Engineer: A phenylalanine at the end of a helix stands out in this site on a WYL domain-containing protein from Chryseobacterium.

The target is: MKKDFYLTRYALIIKRLESSPATYSQLEDYLLNSFEFQDAGIKSYSIRTLQRDIREISDLFNLSIHNKKKGDNRYYIESRPTMEVDEYNQKQPQQEKD

The starting antibody Fv is: VH: QVQLQESGPGLVAPSQSLSITCTVSGFSLTDYSVNWVRQPPGKGLEWLGMIRSGGSTAYNSALKSRLSISKDNSKSQVFLKMNSLHTDDTARYYCARSELMVFDYWGQGTTVTVSS VL: DIVLTQSPASLSASVGETVTITCRASGNVYNFLAWYQQKQGKSPQLLVYYARFLADGVPSRFSGSGSGTQYSLKINSLQPDDFGSYYCQHILDYPYTFGGGTKLEIK

In silico complex, binder last:
């Protein structure tokens, strides 16, 4: 793979969680069955990688993914207002958590 | 050196089919996706579809019934076919390589005029 | 499908000025947004990816910003070589639609 595949992986995670909360196993199945993973020949996706991806997504895309500890440990995107362009620009010197 | 070059028919009559070939060099079609984009004269860019490194495709839903994208990895060629042409399909047609889901290298484009 | 609305459709500015072009998405694209420059008669060229990262070789007077549904491209200290058209594109999900474009004319 010429470039890091991780940005494609992040987009897939966001798309999956936008539709509904998901367990690690549901995210794993979604990713491994995606055209992008199959075309890249990637055959595994660990919970450790998911945990790193969640952190990186939060840092790069200014959104939060949380694990709902109650019940079956589902991951979900935190419902928060979208930042306005001017507000985002004013906060750019220090990255703000979602 | 990464290059893409489109080759098409120039002038095509309405209701007929368009075939354009994108010949690539400097990279392998087994490693990258290739996208098709068109631009009518004086207008903006319209994404038509793509073929991924493994051969799967995705299409612009508005044009899906008329489009087909295929490739020959050994010849380093990607093919666009569009059926049932209208004069509105007059445009410059580009192929572009995807990297990080963005189009980092573009061909020069080839102009197709649909006219009787 | 996500619809991208660029504004303004065209603008004129002098060399040395600063301009801002905006792109509004009909739904959240989570910073999966790119900017392209197209000089007249030429192919588009990538400027910005993921809303804020400059492509290789792009001068630092270009910058991208935004989140959610609102994104901007800013060009500081306009140069004669900067005139042309600018397009945003979302890349989160298919179809990878483009904005309608902004034509930048230098006075």
């Amino acid at each position: 793979m010429k470039k890091d595949f991780y940005l494609t992986r992040y987009a897939l995670i966001i798309k999956r969680l936008e539709s509904s909360p998901a367990t690690y196993s549901q995210l794993e199945d979604y990713l491994l069955n995606s055209f992008e993973f199959q075309d890249a020949g990637i055959k595994s996706y660990s919970i450790r990688t998911l945990q790193r991806d969640i952190r990186e997504i939060s840092d790069l895309f200014n959104l939060s993914i949380h694990n709902k500890k109650k019940g079956d440990n589902r991951y979900y995107i935190e419902s928060r207002p979208t930042m306005e362009v001017d507000e985002y620009n004013q906060k750019q010197p220090q990255q703000e958590k979602d | 050196q990464v290059q893409l070059q489109e080759s098409g028919p120039g002038l095509v009559a309405p209701s007929q089919s368009l075939s354009i070939t994108c010949t690539v060099s400097g990279f392998s079609l087994t490693d990258y996706s290739v996208n098709w984009v068109r631009q009518p004269p004086g207008k903006g860019l319209e994404w038509l579809g793509m073929i991924r490194s493994g051969g799967s495709t995705a299409y612009n839903s508005a044009l899906k019934s008329r489009l087909s994208i295929s490739k020959d990895n050994s010849k380093s060629q990607v093919f666009l076919k569009m059926n049932s042409l209208h004069t509105d399909d007059t445009a410059r047609y580009y192929c572009a390589r995807s990297e990080l889901m963005v189009f980092d290298y573009w061909g020069q484009g080839t102009t197709v005029t649909v006219s009787s | 499908d996500i619809v991208l609305t660029q504004s303004p459709a065209s603008l004129s500015a002098s060399v040395g000025e600063t301009v801002t072009i905006t792109c509004r998405a009909s739904g959240n694209v989570y910073n999966f947004l790119a900017w392209y420059q197209q000089k007249q008669g030429k192919s588009p060229q990538l400027l910005v990816y993921y809303a804020r990262f400059l492509a290789d070789g792009v001068p630092s007077r270009f910058s991208g910003s935004g989140s959610g549904t609102q994104y901007s491209l800013k060009i500081n200290s306009l140069q004669p070589d900067d005139f042309g058209s600018y397009y945003c594109q979302h890349i989160l999900d298919y179809p990878y639609t483009f904005g309608g474009g902004t034509k930048l004319e230098i006075k």

Analyst: That is Phe61, which joins Leu7, Ala11 and Ile14 in a hydrophobic patch bordered by charges. Target residues have no prefix, while H: and L: mark the antibody's heavy and light chains, each numbered sequentially. All structures and binding effects here are computed and would need experimental confirmation.

Engineer: What does H:R52N with L:Y94N do?

Analyst: Predicted binding stays about the same, so the start remains our template, the best design so far. Neither asparagine makes steady contact, and the L:Tyr94 hydrogen bond to Glu36 disappears. New contacts in the shifted pose, including a hydrogen bond from L:Asn31 to the Phe61 backbone, may compensate.

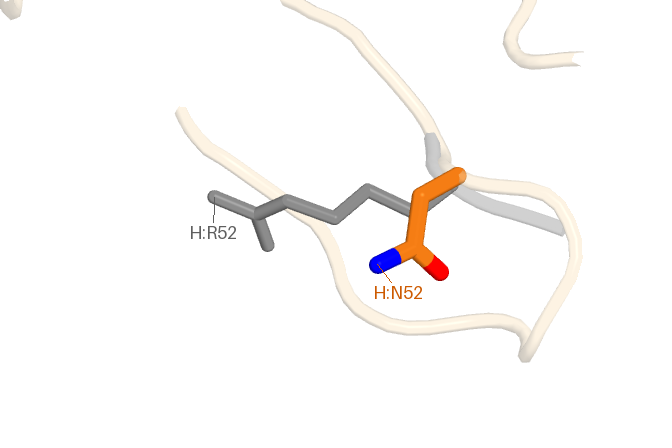
H:R52N is shown, old side chain gray and new orange, with no target residue (blue in other close-ups) near enough to draw. Throughout, dashed lines are the polar contacts of just the one model drawn; the text counts only contacts that most of the models share.

Engineer: And H:Y32W, H:E99Y and L:L92W together?

Analyst: I expect a comparable binder, and the template stays. H:Trp32 reaches Met1, H:Tyr99 rests against Lys3 and Asp4, and L:Trp92 meets Ile14 and Lys15. Losing the Lys3 salt bridge and the Glu36 hydrogen bond may cancel that added packing.

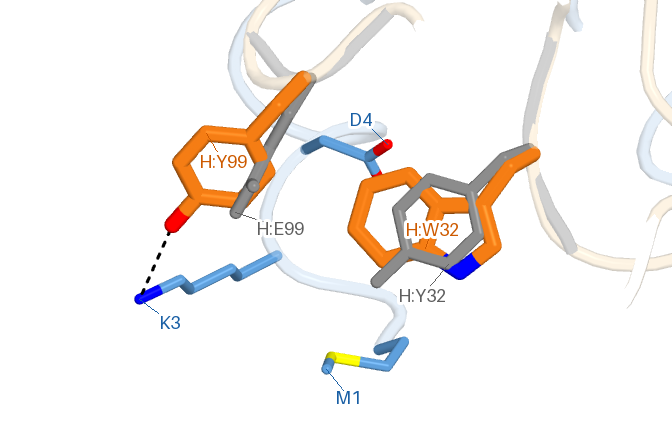
H:E99Y and H:Y32W appear with Met1, Lys3 and Asp4.

Engineer: What about H:E99D alone?

Analyst: Expected strength hardly changes, and it is not kept. The shorter acid gives up the Lys3 salt bridge and sits near the like-charged Asp4, so the contacts don't explain the tolerance.

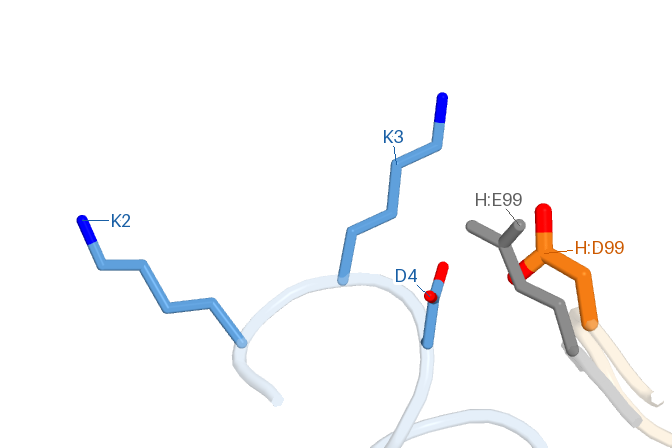
H:E99D appears with Lys2, Lys3 and Asp4.

Engineer: How does L:F53K fare?

Analyst: It is expected to be a stronger binder and becomes the template. In CDR-L2, the phenylalanine lies against Leu60, whereas lysine only grazes it. The pose shifts and H:Met101 leaves Thr8. Lysine may suit a partly exposed position, but no new contact accounts for the gain.

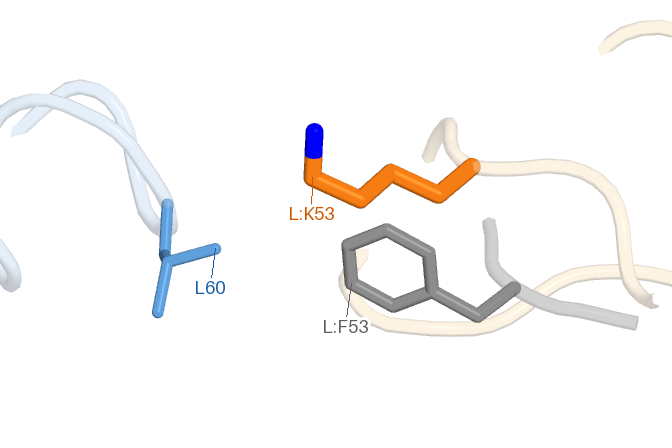
L:F53K is drawn beside Leu60.

Engineer: Suppose we add H:S53D, H:G54S and H:L100S.

Analyst: A much weaker binder is expected, with no reliable pose. In the template, H:Ser53 brushes Lys2 and Asp39, the H:Gly54 backbone hydrogen-bonds to Asp39, and H:Leu100 touches Asp4, Tyr6 and Leu7. An acid beside Asp39 could be repelled, though the replacements can't be separated.

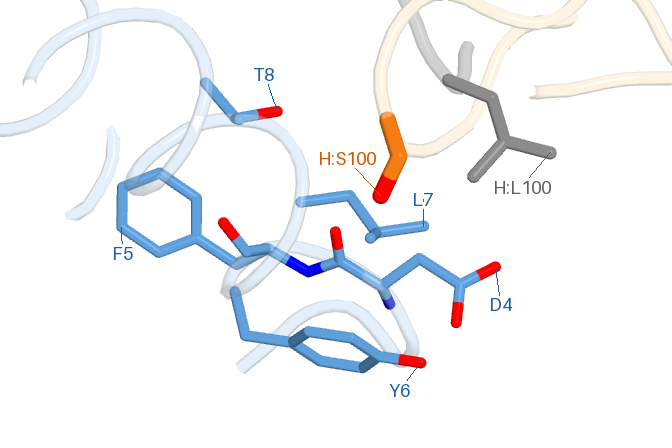
H:L100S appears with the target stretch from Asp4 to Thr8.

Engineer: What does H:E99D do on this template?

Analyst: Here it is expected to bind far more weakly. H:Glu99 now only skims Asp4, and the mutant has no dependable pose to explain the drop. The same replacement can evidently behave differently once the template changes.

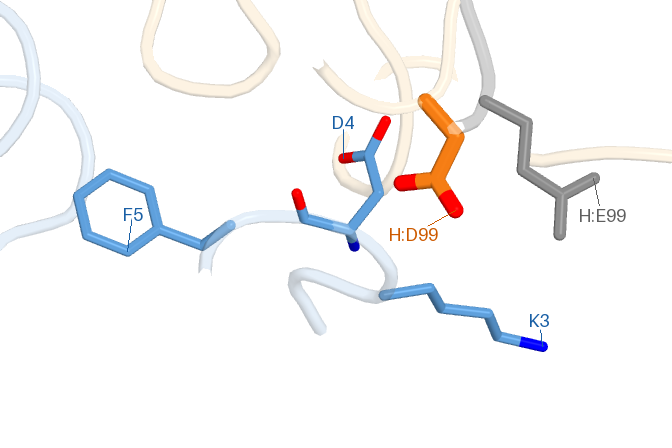
H:E99D is overlaid on the template's pose near Lys3, Asp4 and Phe5.

Engineer: And L:L92F with L:D93E?

Analyst: That pair is expected to make a weaker binder. In CDR-L3, glutamate preserves the Lys15 salt bridge, while phenylalanine keeps Ile14 and Lys15 but loses Ala11. The pose moves, taking H:Met101 off Ala11 and L:Phe32 off Ile14, so poorer coverage of the hydrophobic patch may be the cost.

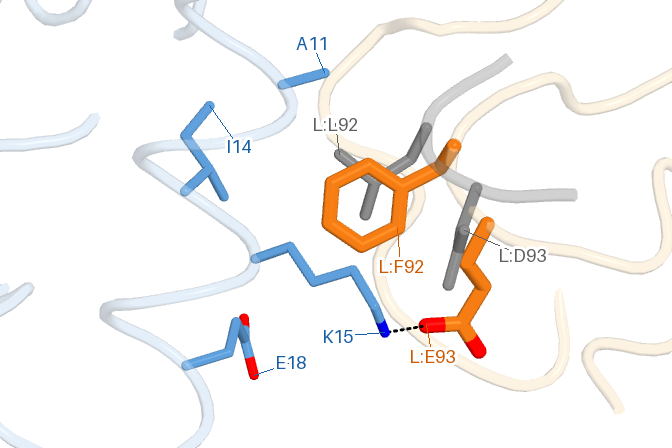
L:L92F and L:D93E appear with Ala11, Ile14, Lys15 and Glu18.

Engineer: How about H:S53D with H:A58Y?

Analyst: The prediction is a far weaker binder that can't be placed with confidence. H:Ala58 has no steady contact to lose, and the aspartate again replaces a serine near Asp39. Repulsion is plausible but unproven.

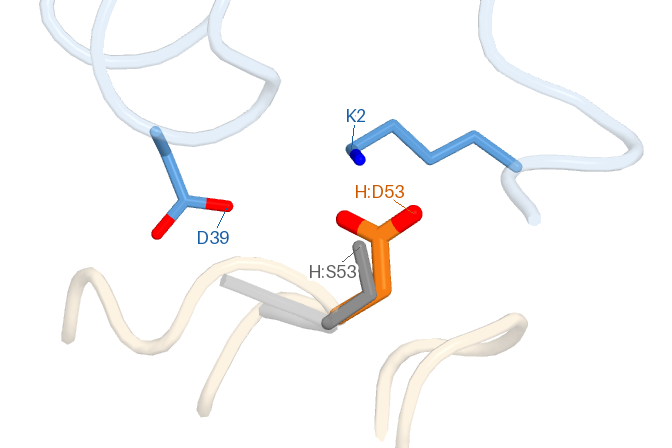
H:S53D is overlaid near Lys2 and Asp39.

Engineer: What comes of H:A58Y, H:M101L and L:L92F?

Analyst: This mutant is expected to be a stronger binder, and all three carry forward. H:Tyr58 lightly reaches Glu36 and Asp39, H:Leu101 keeps methionine's contact with Leu7 but not Ala11, and L:Phe92 covers Ala11, Ile14 and Lys15 as leucine does. In the shifted pose, H:Arg52 leaves Glu36 and Asp39 to hydrogen-bond with Thr8 and the Asp4 backbone, while H:Ser33 also bonds to Asp4. That network may supply the gain, but no single replacement earns the credit.

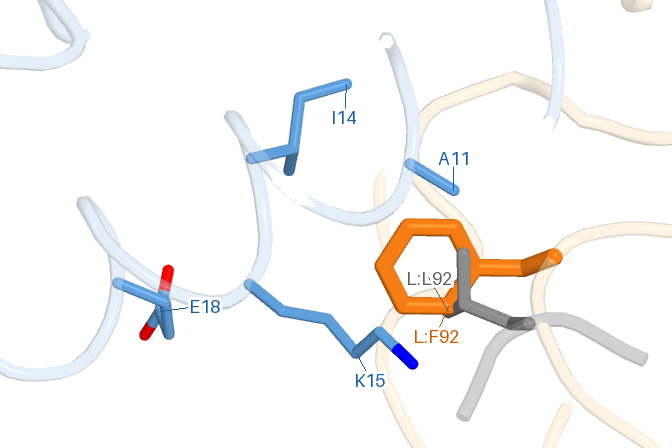
L:L92F is drawn with Ala11, Ile14, Lys15 and Glu18.

Engineer: And L:Y94I?

Analyst: Expect a much weaker binder. The tyrosine only brushes Thr8, isoleucine holds no steady contact, and the pose shifts. So small a contact hardly explains the loss; perhaps the ring supports neighboring loops.

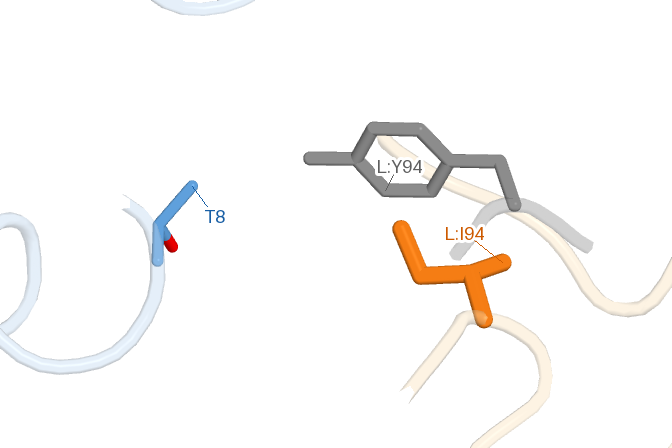
L:Y94I appears beside Thr8.

Engineer: What about H:L100S with L:D93E?

Analyst: Together they are expected to give a stronger binder, our new template. In CDR-H3, serine retains leucine's contact with Leu7 and adds a backbone hydrogen bond to Asp4. L:Glu93 keeps the Lys15 salt bridge with less packing. H:Glu99 regains its bridge to Lys3, although H:Arg52 loses its bond to Asp4 and L:Tyr30 its bond to Glu18. A better fit of CDR-H3 may outweigh those losses.

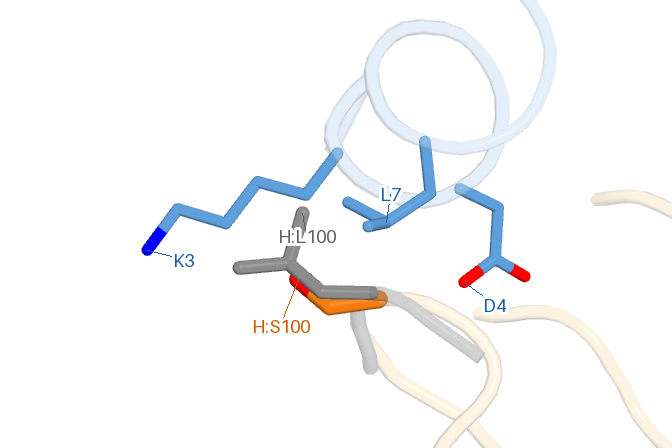
H:L100S is shown with Lys3, Asp4 and Leu7.

Engineer: How does H:L101N do?

Analyst: Modelled binding is far weaker. Leucine sits against Asp4 and Leu7, with a backbone hydrogen bond to Asp4, whereas asparagine merely grazes them and Thr8 in an altered pose. A polar amide is probably a poor partner for Leu7.

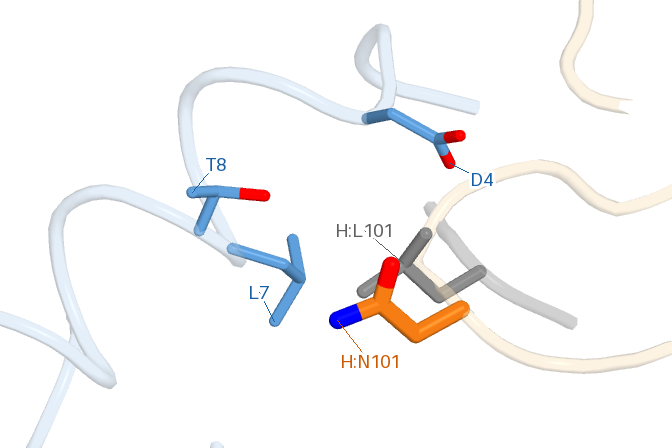
H:L101N appears with Asp4, Leu7 and Thr8.

Engineer: And H:S53D with H:E99D?

Analyst: That is expected to be a much weaker binder, without a settled pose. H:Ser53 has no steady contact now, but H:Glu99 pairs with Lys3, and aspartate may be too short to do so.

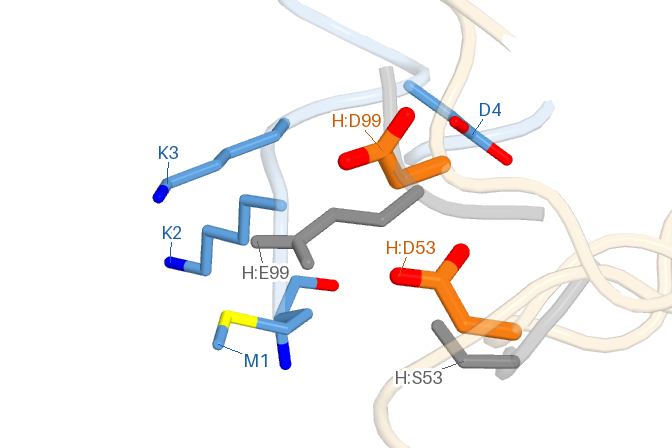
H:E99D and H:S53D are overlaid near Met1, Lys2, Lys3 and Asp4.

Engineer: What if H:E99D comes with H:G54S?

Analyst: Again the expectation is far weaker binding and no trustworthy pose. H:Gly54 no longer holds Asp39 in the template, so suspicion falls on the shared replacement facing Lys3, though losing glycine could also strain CDR-H2.

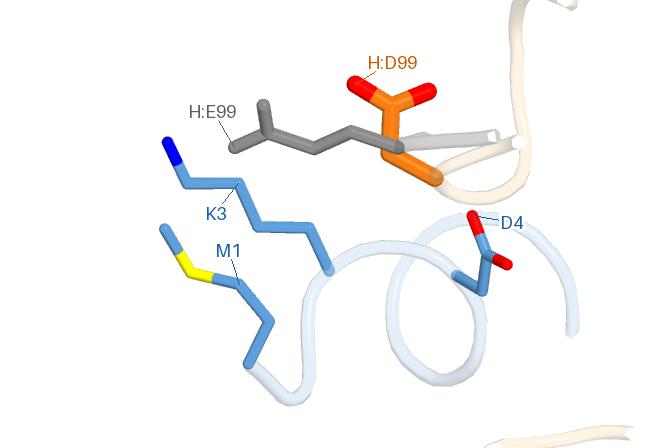
H:E99D is overlaid near Met1, Lys3 and Asp4.

Engineer: What does L:F32R do?

Analyst: A far weaker binder is predicted, with its placement uncertain. This CDR-L1 ring nestles among Tyr10, Ala11, Ile14 and Phe61. Arginine would probably bury a charge in that largely nonpolar surface.

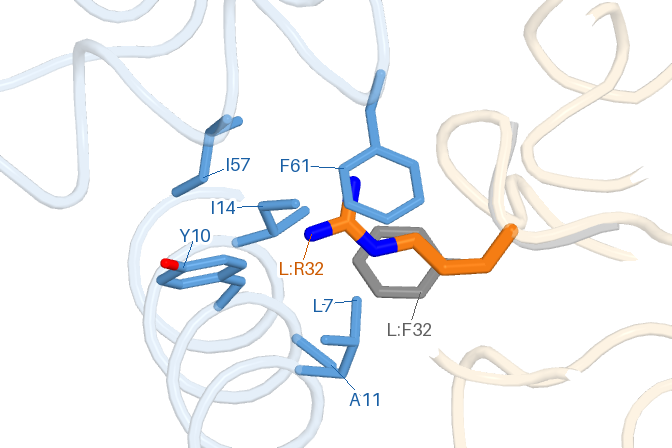
L:F32R is overlaid among Leu7, Tyr10, Ala11, Ile14, Ile57 and Phe61.

Engineer: How about H:S53D, H:E99D and H:F103M?

Analyst: The mutant is expected to bind much more weakly and finds no convincing pose. Of the original residues, only H:Glu99 steadily touches the target, so its salt bridge is again a suspect. Any effect of replacing H:Phe103 can't be isolated.

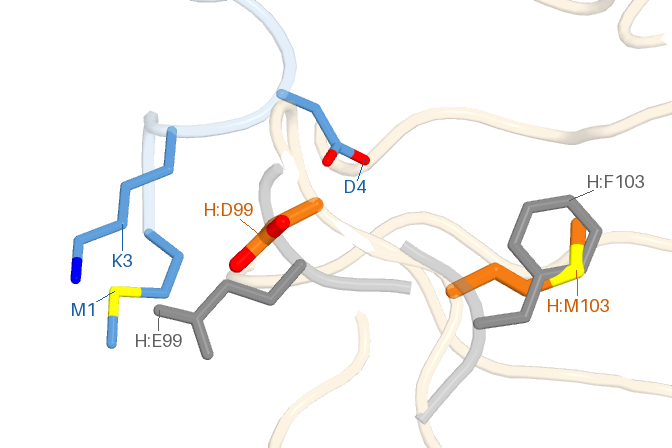
H:E99D and H:F103M are overlaid near Met1, Lys3 and Asp4.

Engineer: And L:Y50W?

Analyst: It is expected to be a much weaker binder. Tryptophan touches Leu7, Leu60 and Phe61 just as tyrosine does, but the pose shifts. H:Glu99 loses its Lys3 bridge and L:Lys53 loses Leu60, while H:Arg52 gains a bridge to Asp4 and L:Tyr30 a hydrogen bond to Glu18. The larger ring may push the interface out of register.

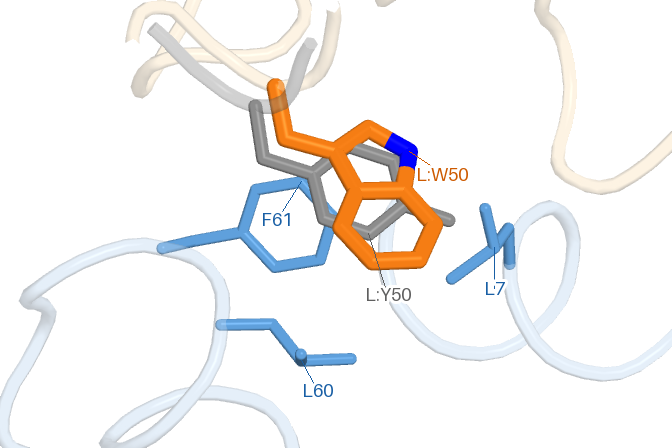
L:Y50W appears with Leu7, Leu60 and Phe61.

Engineer: What about H:L101K?

Analyst: Predicted binding falls sharply, and no reliable pose emerges. Lysine might seem a partner for Asp4, but it replaces a leucine that also lies against Leu7. As with asparagine, the likely problem is lost nonpolar packing.

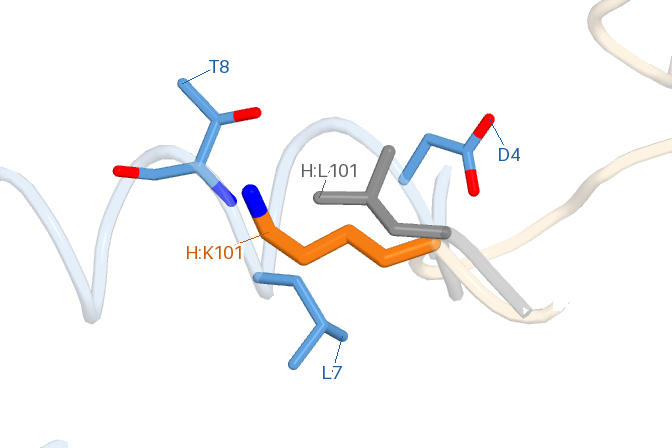
H:L101K is overlaid near Asp4, Leu7 and Thr8.

Engineer: Which design comes out best overall?

Analyst: The template carrying H:A58Y, H:L100S, H:M101L, L:F53K, L:L92F and L:D93E. It is expected to be a far stronger binder than the start, and its interface is confidently modelled.

Its sequence is: VH: QVQLQESGPGLVAPSQSLSITCTVSGFSLTDYSVNWVRQPPGKGLEWLGMIRSGGSTYYNSALKSRLSISKDNSKSQVFLKMNSLHTDDTARYYCARSESLVFDYWGQGTTVTVSS VL: DIVLTQSPASLSASVGETVTITCRASGNVYNFLAWYQQKQGKSPQLLVYYARKLADGVPSRFSGSGSGTQYSLKINSLQPDDFGSYYCQHIFEYPYTFGGGTKLEIK

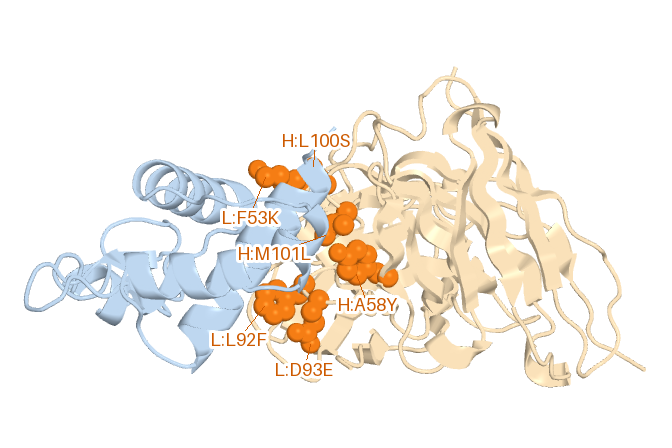
The final complex shows the target in pale blue and the binder in pale orange, with side chains that differ from the start as orange spheres.

Engineer: So what does this target want from a binder?

Analyst: The predictions favor aromatic and aliphatic cover over the hydrophobic patch: L:Phe32 among Tyr10, Ala11, Ile14 and Phe61, L:Tyr50 across Leu7, Leu60 and Phe61, and H:Leu101 on Leu7, with L:Tyr30 and L:Phe92 beside Ile14. Around it they favor acids that reach the lysines, H:Glu99 for Lys3 and either acid at L:93 for Lys15. Asp4 takes hydrogen bonds from H:Ser33, H:Ser98 and the CDR-H3 backbone, while H:Arg52 bonds to Thr8 and H:Tyr58 rests on Phe35. Lysine at L:53 is the only gain traced to a single replacement.

They disfavor arginine at L:32, polar or charged side chains at H:101, a bulkier ring at L:50 and isoleucine at L:94. Shortening H:Glu99 is tolerated only in the starting design. Every mutant with aspartate at H:53 is also predicted to be far weaker, although that replacement never appears alone.